# Side-chain choices for a minibinder against ribosomal protein uL23

The surface this binder covers on large ribosomal subunit protein uL23 is a largely hydrophobic patch, formed by two helices and neighbouring strands and loops, with charged residues around its rim. The 94-residue minibinder lays two helices of its own across it.

Target sequence: MIREERLLKVILAPHISEKSTVNAEKHNTVVFRVAIDATKAEIKAAVAKLFEVEVESVRTLVSKGKTKRTGGRVGRRSDWKKAYVTLAAGADIDFVGGAE

Starting binder: SRAERILRRLARFFEFMHADARLDGMALYPPEIEARVDGDRGVLRLRMTDASGNALAMRVRVRDGRPELEVLRLDPVYEDIRERFSEMVEFFAR

Predicted complex (target, then binder):
Amino acid sequence: MIREERLLKVILAPHISEKSTVNAEKHNTVVFRVAIDATKAEIKAAVAKLFEVEVESVRTLVSKGKTKRTGGRVGRRSDWKKAYVTLAAGADIDFVGGAE
Amino acid sequence: SRAERILRRLARFFEFMHADARLDGMALYPPEIEARVDGDRGVLRLRMTDASGNALAMRVRVRDGRPELEVLRLDPVYEDIRERFSEMVEFFAR
Repeated sequence: MIREERLLKVILAPHISEKSTVNAEKHNTVVFRVAIDATKAEIKAAVAKLFEVEVESVRTLVSKGKTKRTGGRVGRRSDWKKAYVTLAAGADIDFVGGAE
Repeated sequence: SRAERILRRLARFFEFMHADARLDGMALYPPEIEARVDGDRGVLRLRMTDASGNALAMRVRVRDGRPELEVLRLDPVYEDIRERFSEMVEFFAR
């Protein structure tokens, strides 16, 4: 059983790129940055809770990065996990175009 | 309304980040979240404060289905939270 407190730590930010935008439009799939230790089940539950939508599937990929921010943050977010979250048809999330 | 859905989801994300920061040991006061929606427009006011006197204050305005973020106060301890929130606002602005 996934504790509610755990779900709060899972979703870090959306992953915004030209490729992630195409995935949202073509495959009803949204890309998020997630906690490195997040499992697919945790990601599914967290997205469902945060956006109040039904999630069909989750795929993950660990991304090795050395991304550092010059203006405000020193270097602790080098490795991160990317989650490709496929929403059920008719999901109520504006960022995939379904609410147009 | 689209404005209502966007603001609701942004408020929940803010609550997630606040709760996560508390679990990580920050001595945060309860979050301040106020929303007003009028038709296809809306305003969301968000404030996060701690026992050391630091604060993050932000306002999101939605017009024509597009959220716009204004950062009203930002103490350095909240820089990462502000950045993550900004990215989520941009996500809904697409």

All structures and binding effects here come from computation rather than measurement. Each trial is made on, and compared with, the reference, meaning the best design so far.

## Helix 1 against the target's helices

Trial 1 compares F13Y with the starting reference, and its predicted binding is worse. Binder F13 rests against target L50, while the tyrosine variant has no reliable pose. A hydroxyl may be costly to bury in this nonpolar spot, and phenylalanine stays.

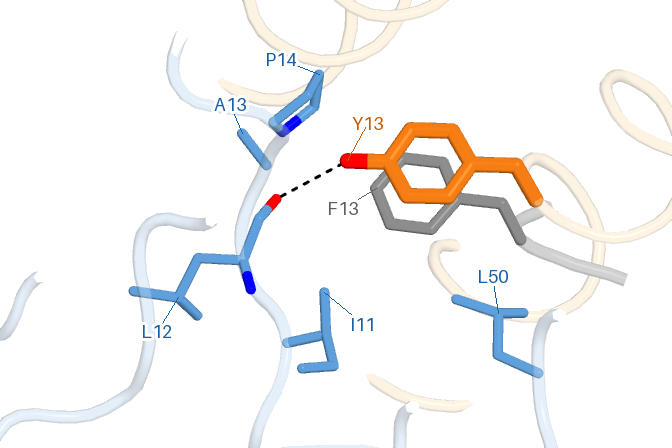
F13Y near target L12, P14 and L50, with the old side chain in gray, the new one in orange and target residues in blue. Only one of the repeated predictions is pictured each time, with dashes for its possible hydrogen bonds; the description keeps to bonds found in a majority of the models.

As for R8K with A19Y, trial 2, the binder is predicted to end up binding worse. In the reference, binder R8 forms a salt bridge with target E52, and binder A19 touches target L8. The variant cannot be placed with confidence, so either lysine's shorter reach or tyrosine's bulk could be responsible. Neither change is kept.

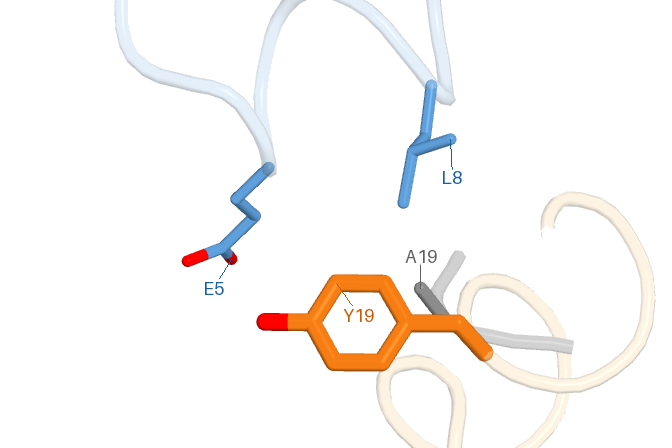
A19Y beside target E5 and L8.

Trial 3 makes A19Y alone, and as far as modelled binding goes, it is detrimental. Again the pose is uncertain, but the space against target L8 plausibly suits a methyl group better than a ring. A19Y is therefore enough to cause a loss, while the effect of R8K remains unknown.

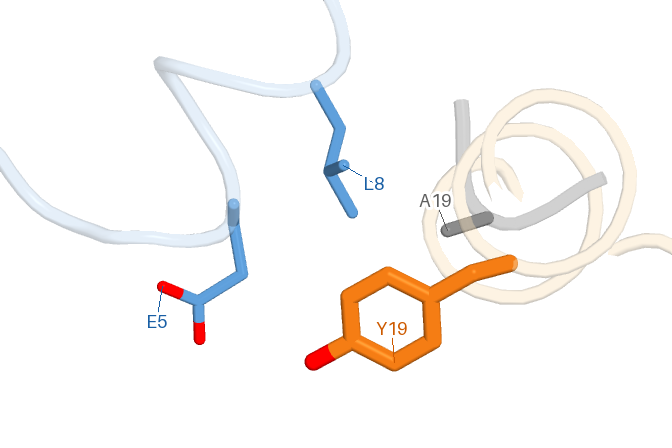
The A19Y change, with target E5 and L8 drawn.

## Contacts across both helices

When F16L and F91E are introduced in trial 4, the complex is predicted to be far weaker. Binder F16 on helix 1 covers target L8, K49 and L50, and binder F91 on helix 2 covers target P14, I16, V30 and F95. No dependable pose emerges for the variant. Shrinking one hydrophobic side chain and replacing another with a charge could each hurt, and this pair does not separate them.

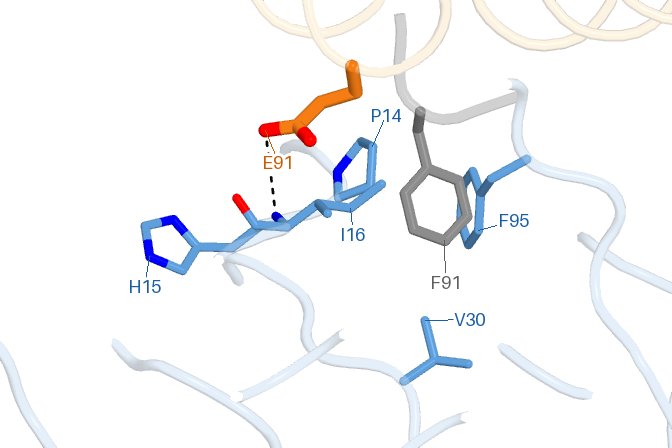
F91E among target P14, I16, V30 and F95.

Trial 5 pairs F16W with R94Q, and the computed effect on binding is strongly favorable. Binder W16 keeps the contacts with target L8, K49 and L50 and also reaches L7 and A46. At the binder's tail, R94 lies against target I16 and hydrogen-bonds to target T21, whereas Q94 only grazes I16. Binder R5 loses its salt bridge to target D94, and binder F92 its contact with target F51.

Fuller packing of the larger indole between the target's helices is a likely explanation, though the gain belongs to the pair. Both changes enter the reference.

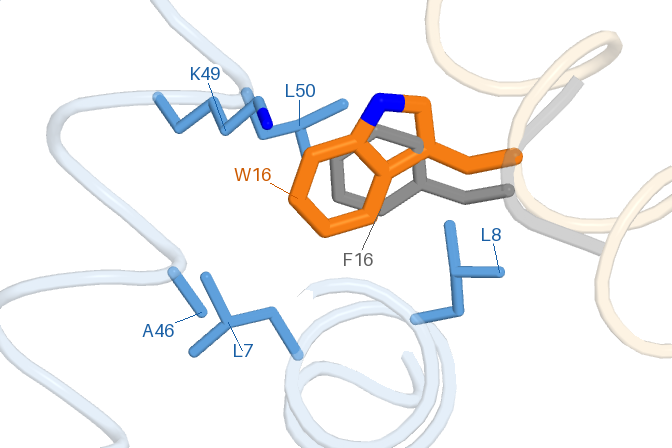
F16W with target L7, L8, A46, K49 and L50.

Trial 6 sets L23Y with R84F against this new reference, and its predicted binding is far worse. Binder L23 touches target E5, while binder R84 lies along target L12 and hydrogen-bonds to its backbone. A phenyl ring cannot supply that bond, and tyrosine may crowd the helix 1 contact. Without a trustworthy pose, both explanations stay tentative.

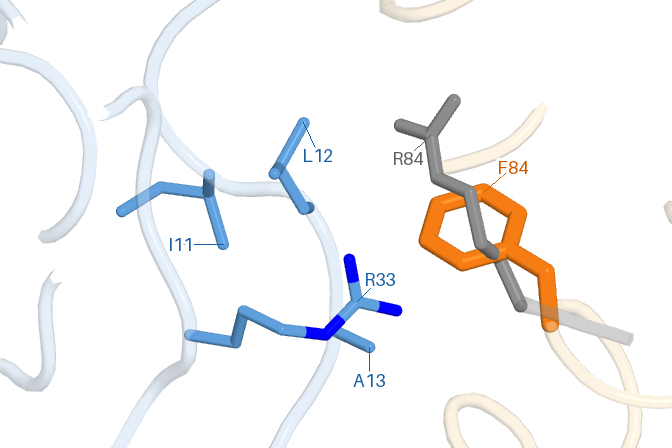
R84F, with the variant laid onto the earlier design's pose, near target I11, L12, A13 and R33.

## Around the target's P14

As for E87L, trial 7, the binder ends up binding better in the prediction. Binder E87 sits against target A13 and P14 and forms a salt bridge with target R33. Leucine gives up the bridge but keeps both packing contacts, which suggests that nonpolar cover is worth more here than the ion pair. Binder R2, R5 and R9 also pick up contacts with target D94, so the benefit may not be entirely local. L87 is carried forward.

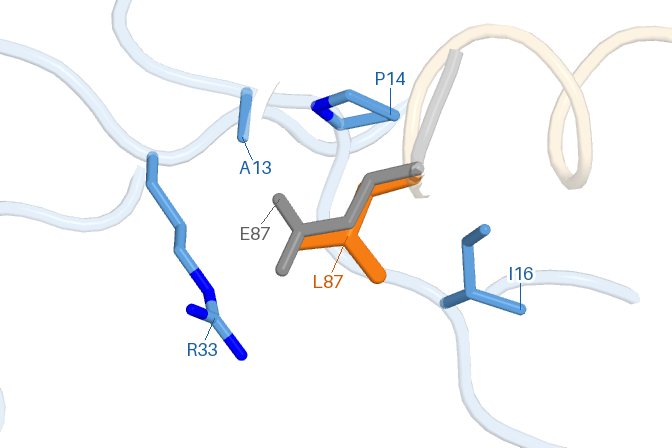
E87L beside target A13, P14, I16 and R33.

Trial 8 combines D20E and M88D, and as far as predicted binding goes, the pair is severely detrimental. Binder D20 pairs with target K9, and binder M88 nestles against target P14 and F51. The variant's placement is unresolved. D20E preserves the charge, whereas M88D brings a carboxylate to a greasy site, making it the likelier cause on chemistry alone. Both are dropped.

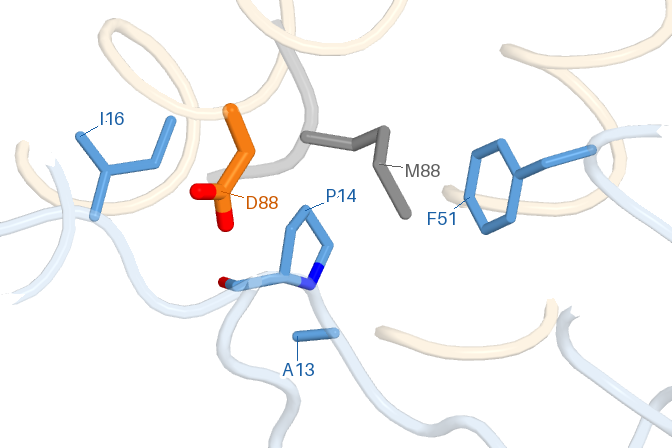
M88D near target A13, P14, I16 and F51.

When F91Y is introduced in trial 9, the modelled complex is weaker. Binder F91 contacts target P14, V30, I93 and F95 in the current reference, and tyrosine retains all but I93. The hydroxyl probably fits poorly among these hydrophobic residues, so F91 stays.

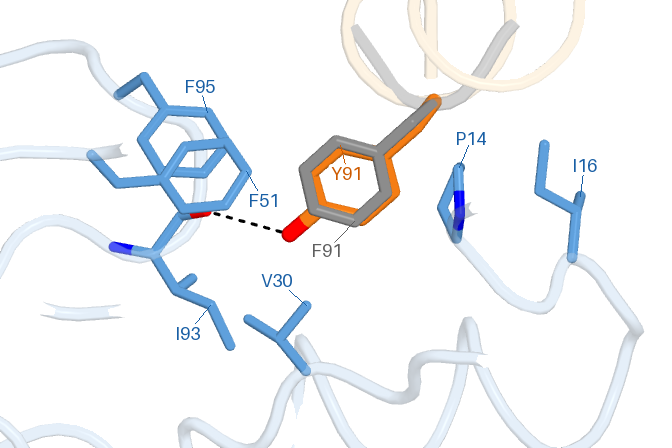
F91Y among target P14, V30, I93 and F95.

## Helix 1 along the acidic rim and the target's L50

Trial 10 is R5N, and its computed effect on binding is neutral. Binder R5 forms a salt bridge with target D94, while asparagine merely brushes the target's tail from F95 to A99. The bridge from binder R9 to target D94 disappears too. These ion pairs seem to contribute little, perhaps because water competes for them at the rim. The reference is unchanged.

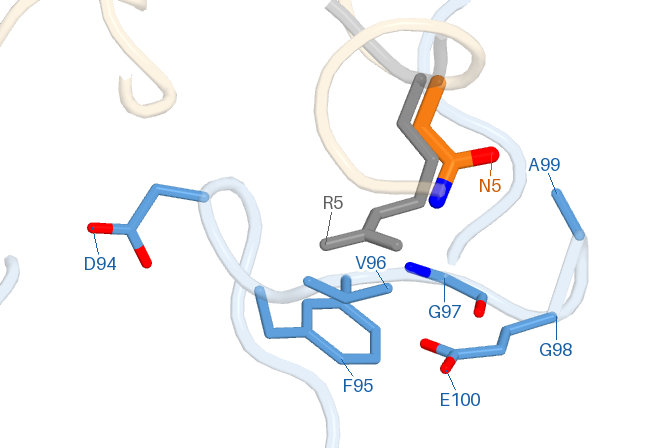
R5N alongside target residues D94 through E100.

Trial 11 weighs R12Y against the reference, and its predicted binding is far worse. Binder R12 lies against target L50 and E52, hydrogen-bonds to the L50 backbone and forms a salt bridge with E52. Tyrosine keeps only the L50 packing. Elsewhere, binder R2 loses contact with target D94, and binder R84 its bond to the target's I11 backbone. Arginine appears well suited because one side chain offers packing, hydrogen-bond donors and a complementary charge.

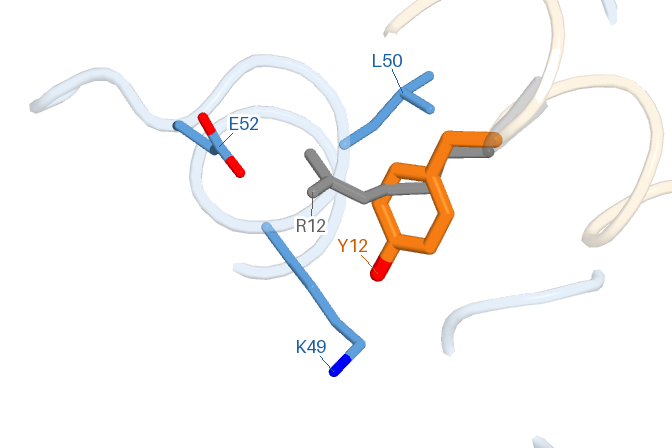
R12Y with target K49, L50 and E52.

As for R9H, trial 12, the binder is expected to bind about as well as before. Binder R9 leans on target F51, hydrogen-bonds to its backbone and pairs with target D94. Histidine retains just the F51 packing, which suggests that the polar contacts at this position are dispensable. The reference keeps R9.

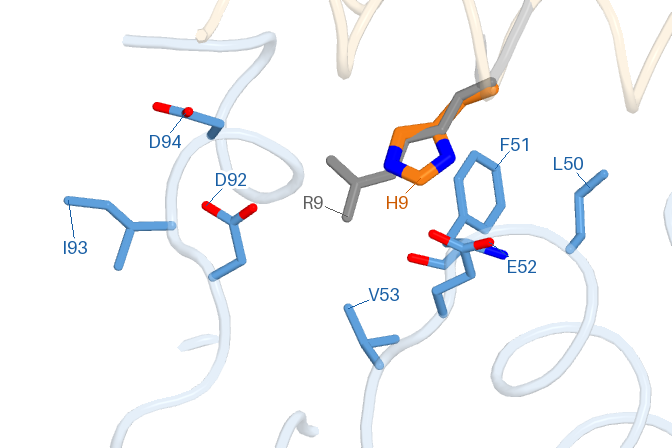
R9H near target L50, F51, E52 and D94.

Trial 13 makes R12F, and for modelled binding it is strongly detrimental. The ring touches target K49 and L50 but offers neither arginine's backbone hydrogen bond nor its bridge to target E52. Binder R9 now pairs with E52, apparently without making up the difference. Binder W16, R84 and F92 also lose contacts with target K49, I11 and I93, respectively. Both aromatic replacements thus point to the value of arginine's polar head.

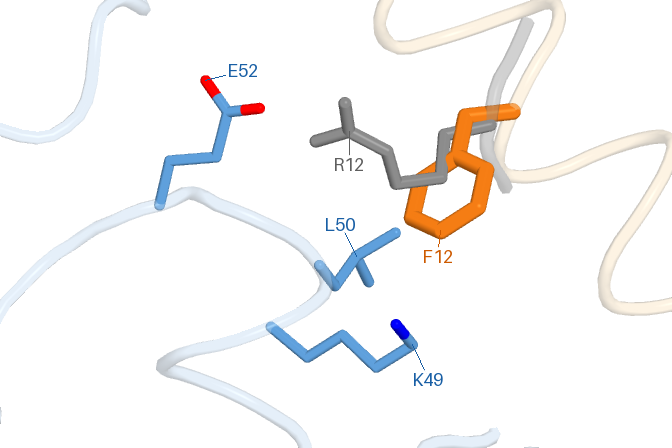
R12F beside target K49, L50 and E52.

When W16V is introduced in trial 14, the predicted complex is far weaker. Where binder W16 spans target L7, L8, A46, K49 and L50, valine reaches only L8. Binder R12 and R84 each lose a hydrogen bond to the target's backbone, and binder R9 its salt bridge, although binder F91 gains contact with target I16. Valine presumably leaves the site underfilled. This isolates the importance of position 16, without settling how much of trial 5's gain comes from tryptophan.

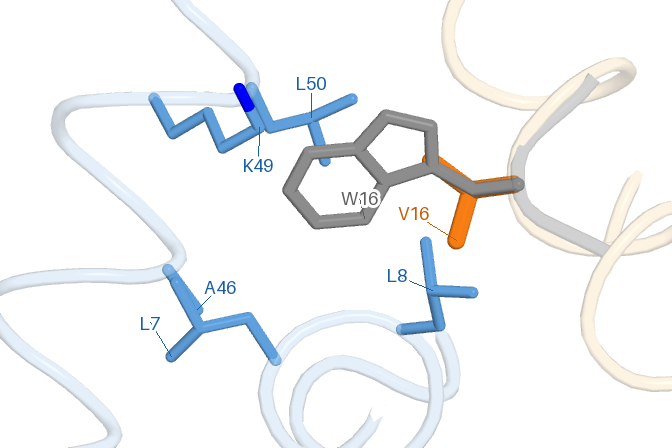
W16V among target L7, L8, A46, K49 and L50.

Trial 15 is R9I, and the computed effect on binding is favorable. Isoleucine gives up arginine's bond to the target's F51 backbone and its bridge to target D94, and fits against both target L50 and F51. Binder R5 also loses its bridge to D94, and binder F92 its contact with target I93. Taken with histidine's neutral result, this suggests that hydrophobic packing matters more here than charge. I9 joins the reference.

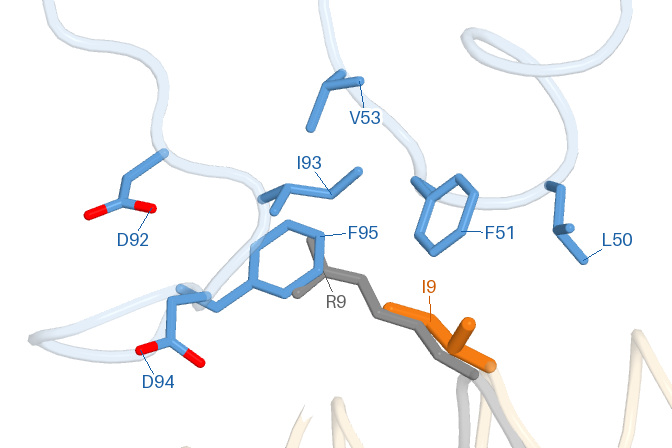
R9I near target L50, F51, I93 and D94.

## The target's strands and their neighbours

Trial 16 compares F91I with the updated reference, and its predicted binding is worse. Binder F91 touches target P14 and V30, whereas isoleucine touches target P14 and F51. Along helix 2, R84 loses its bond to the target's I11 backbone and L87 its contact with target A13. On helix 1, R12 gains a bond to the target's K49 backbone and D20 a contact with target L8. Hydrophobicity alone seems insufficient, with the flat ring's reach toward V30 probably counting too, and F91 is retained.

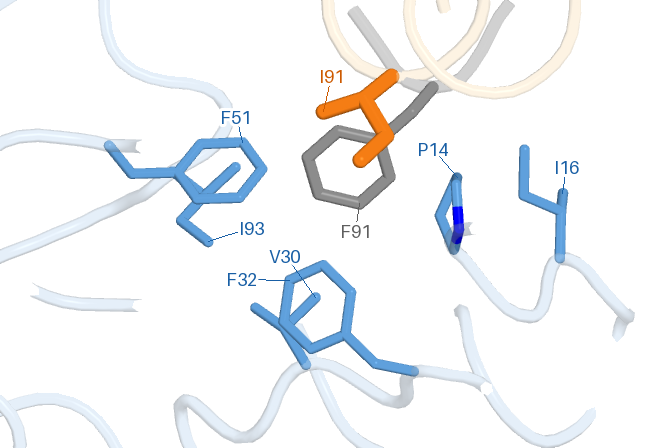
F91I with target P14, I16, V30 and F51.

As for F13Y with R84E, trial 17, the binder is predicted to end up binding far worse. Binder F13 meets target L50, while binder R84 rests on target L12 and hydrogen-bonds to the target's backbone at I11 and L12. The variant yields no credible pose. F13Y is already unfavorable alone in an earlier background, and glutamate, which cannot donate to backbone carbonyls, plausibly adds to the damage. Neither is kept.

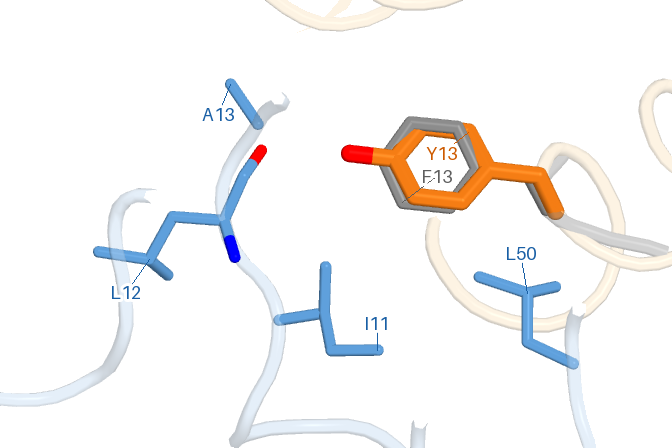
F13Y, with the variant laid onto the earlier design's pose, near target I11, L12, A13 and L50.

## What this surface asks of a binder

The best design overall carries R9I, F16W, E87L and R94Q. It is predicted to bind far better than the start, with a confidently modelled interface.

Final binder: SRAERILRILARFFEWMHADARLDGMALYPPEIEARVDGDRGVLRLRMTDASGNALAMRVRVRDGRPELEVLRLDPVYEDIRERFSLMVEFFAQ

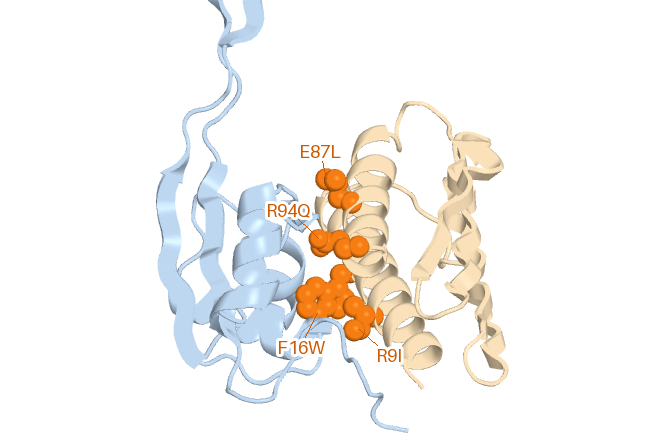
The whole final complex, with the target in pale blue, the binder in pale orange and side chains that differ from the start as orange spheres.

The predictions favor a hydrophobic core built on two binder aromatics: tryptophan at 16, spanning the target's helices, and phenylalanine at 91, against target P14 and V30. Aliphatic side chains extend that core, with isoleucine at 9 over target L50 and F51 and leucine at 87 over target A13 and P14.

Among polar contacts, the clearest preference is for binder arginine at 12, which engages both the target's L50 backbone and E52. Binder R84 and M88 also look worth keeping, though the evidence for them, as for Q94, comes only from paired changes. Salt bridges from binder positions 5 and 9 to target D94 appear expendable.

On the binder, the predictions argue against tyrosine at 13, 19 or 91, an aromatic ring in place of R12, and smaller branched side chains at 16 or 91. More tentatively, they favor keeping acidic residues out of positions 84, 88 and 91.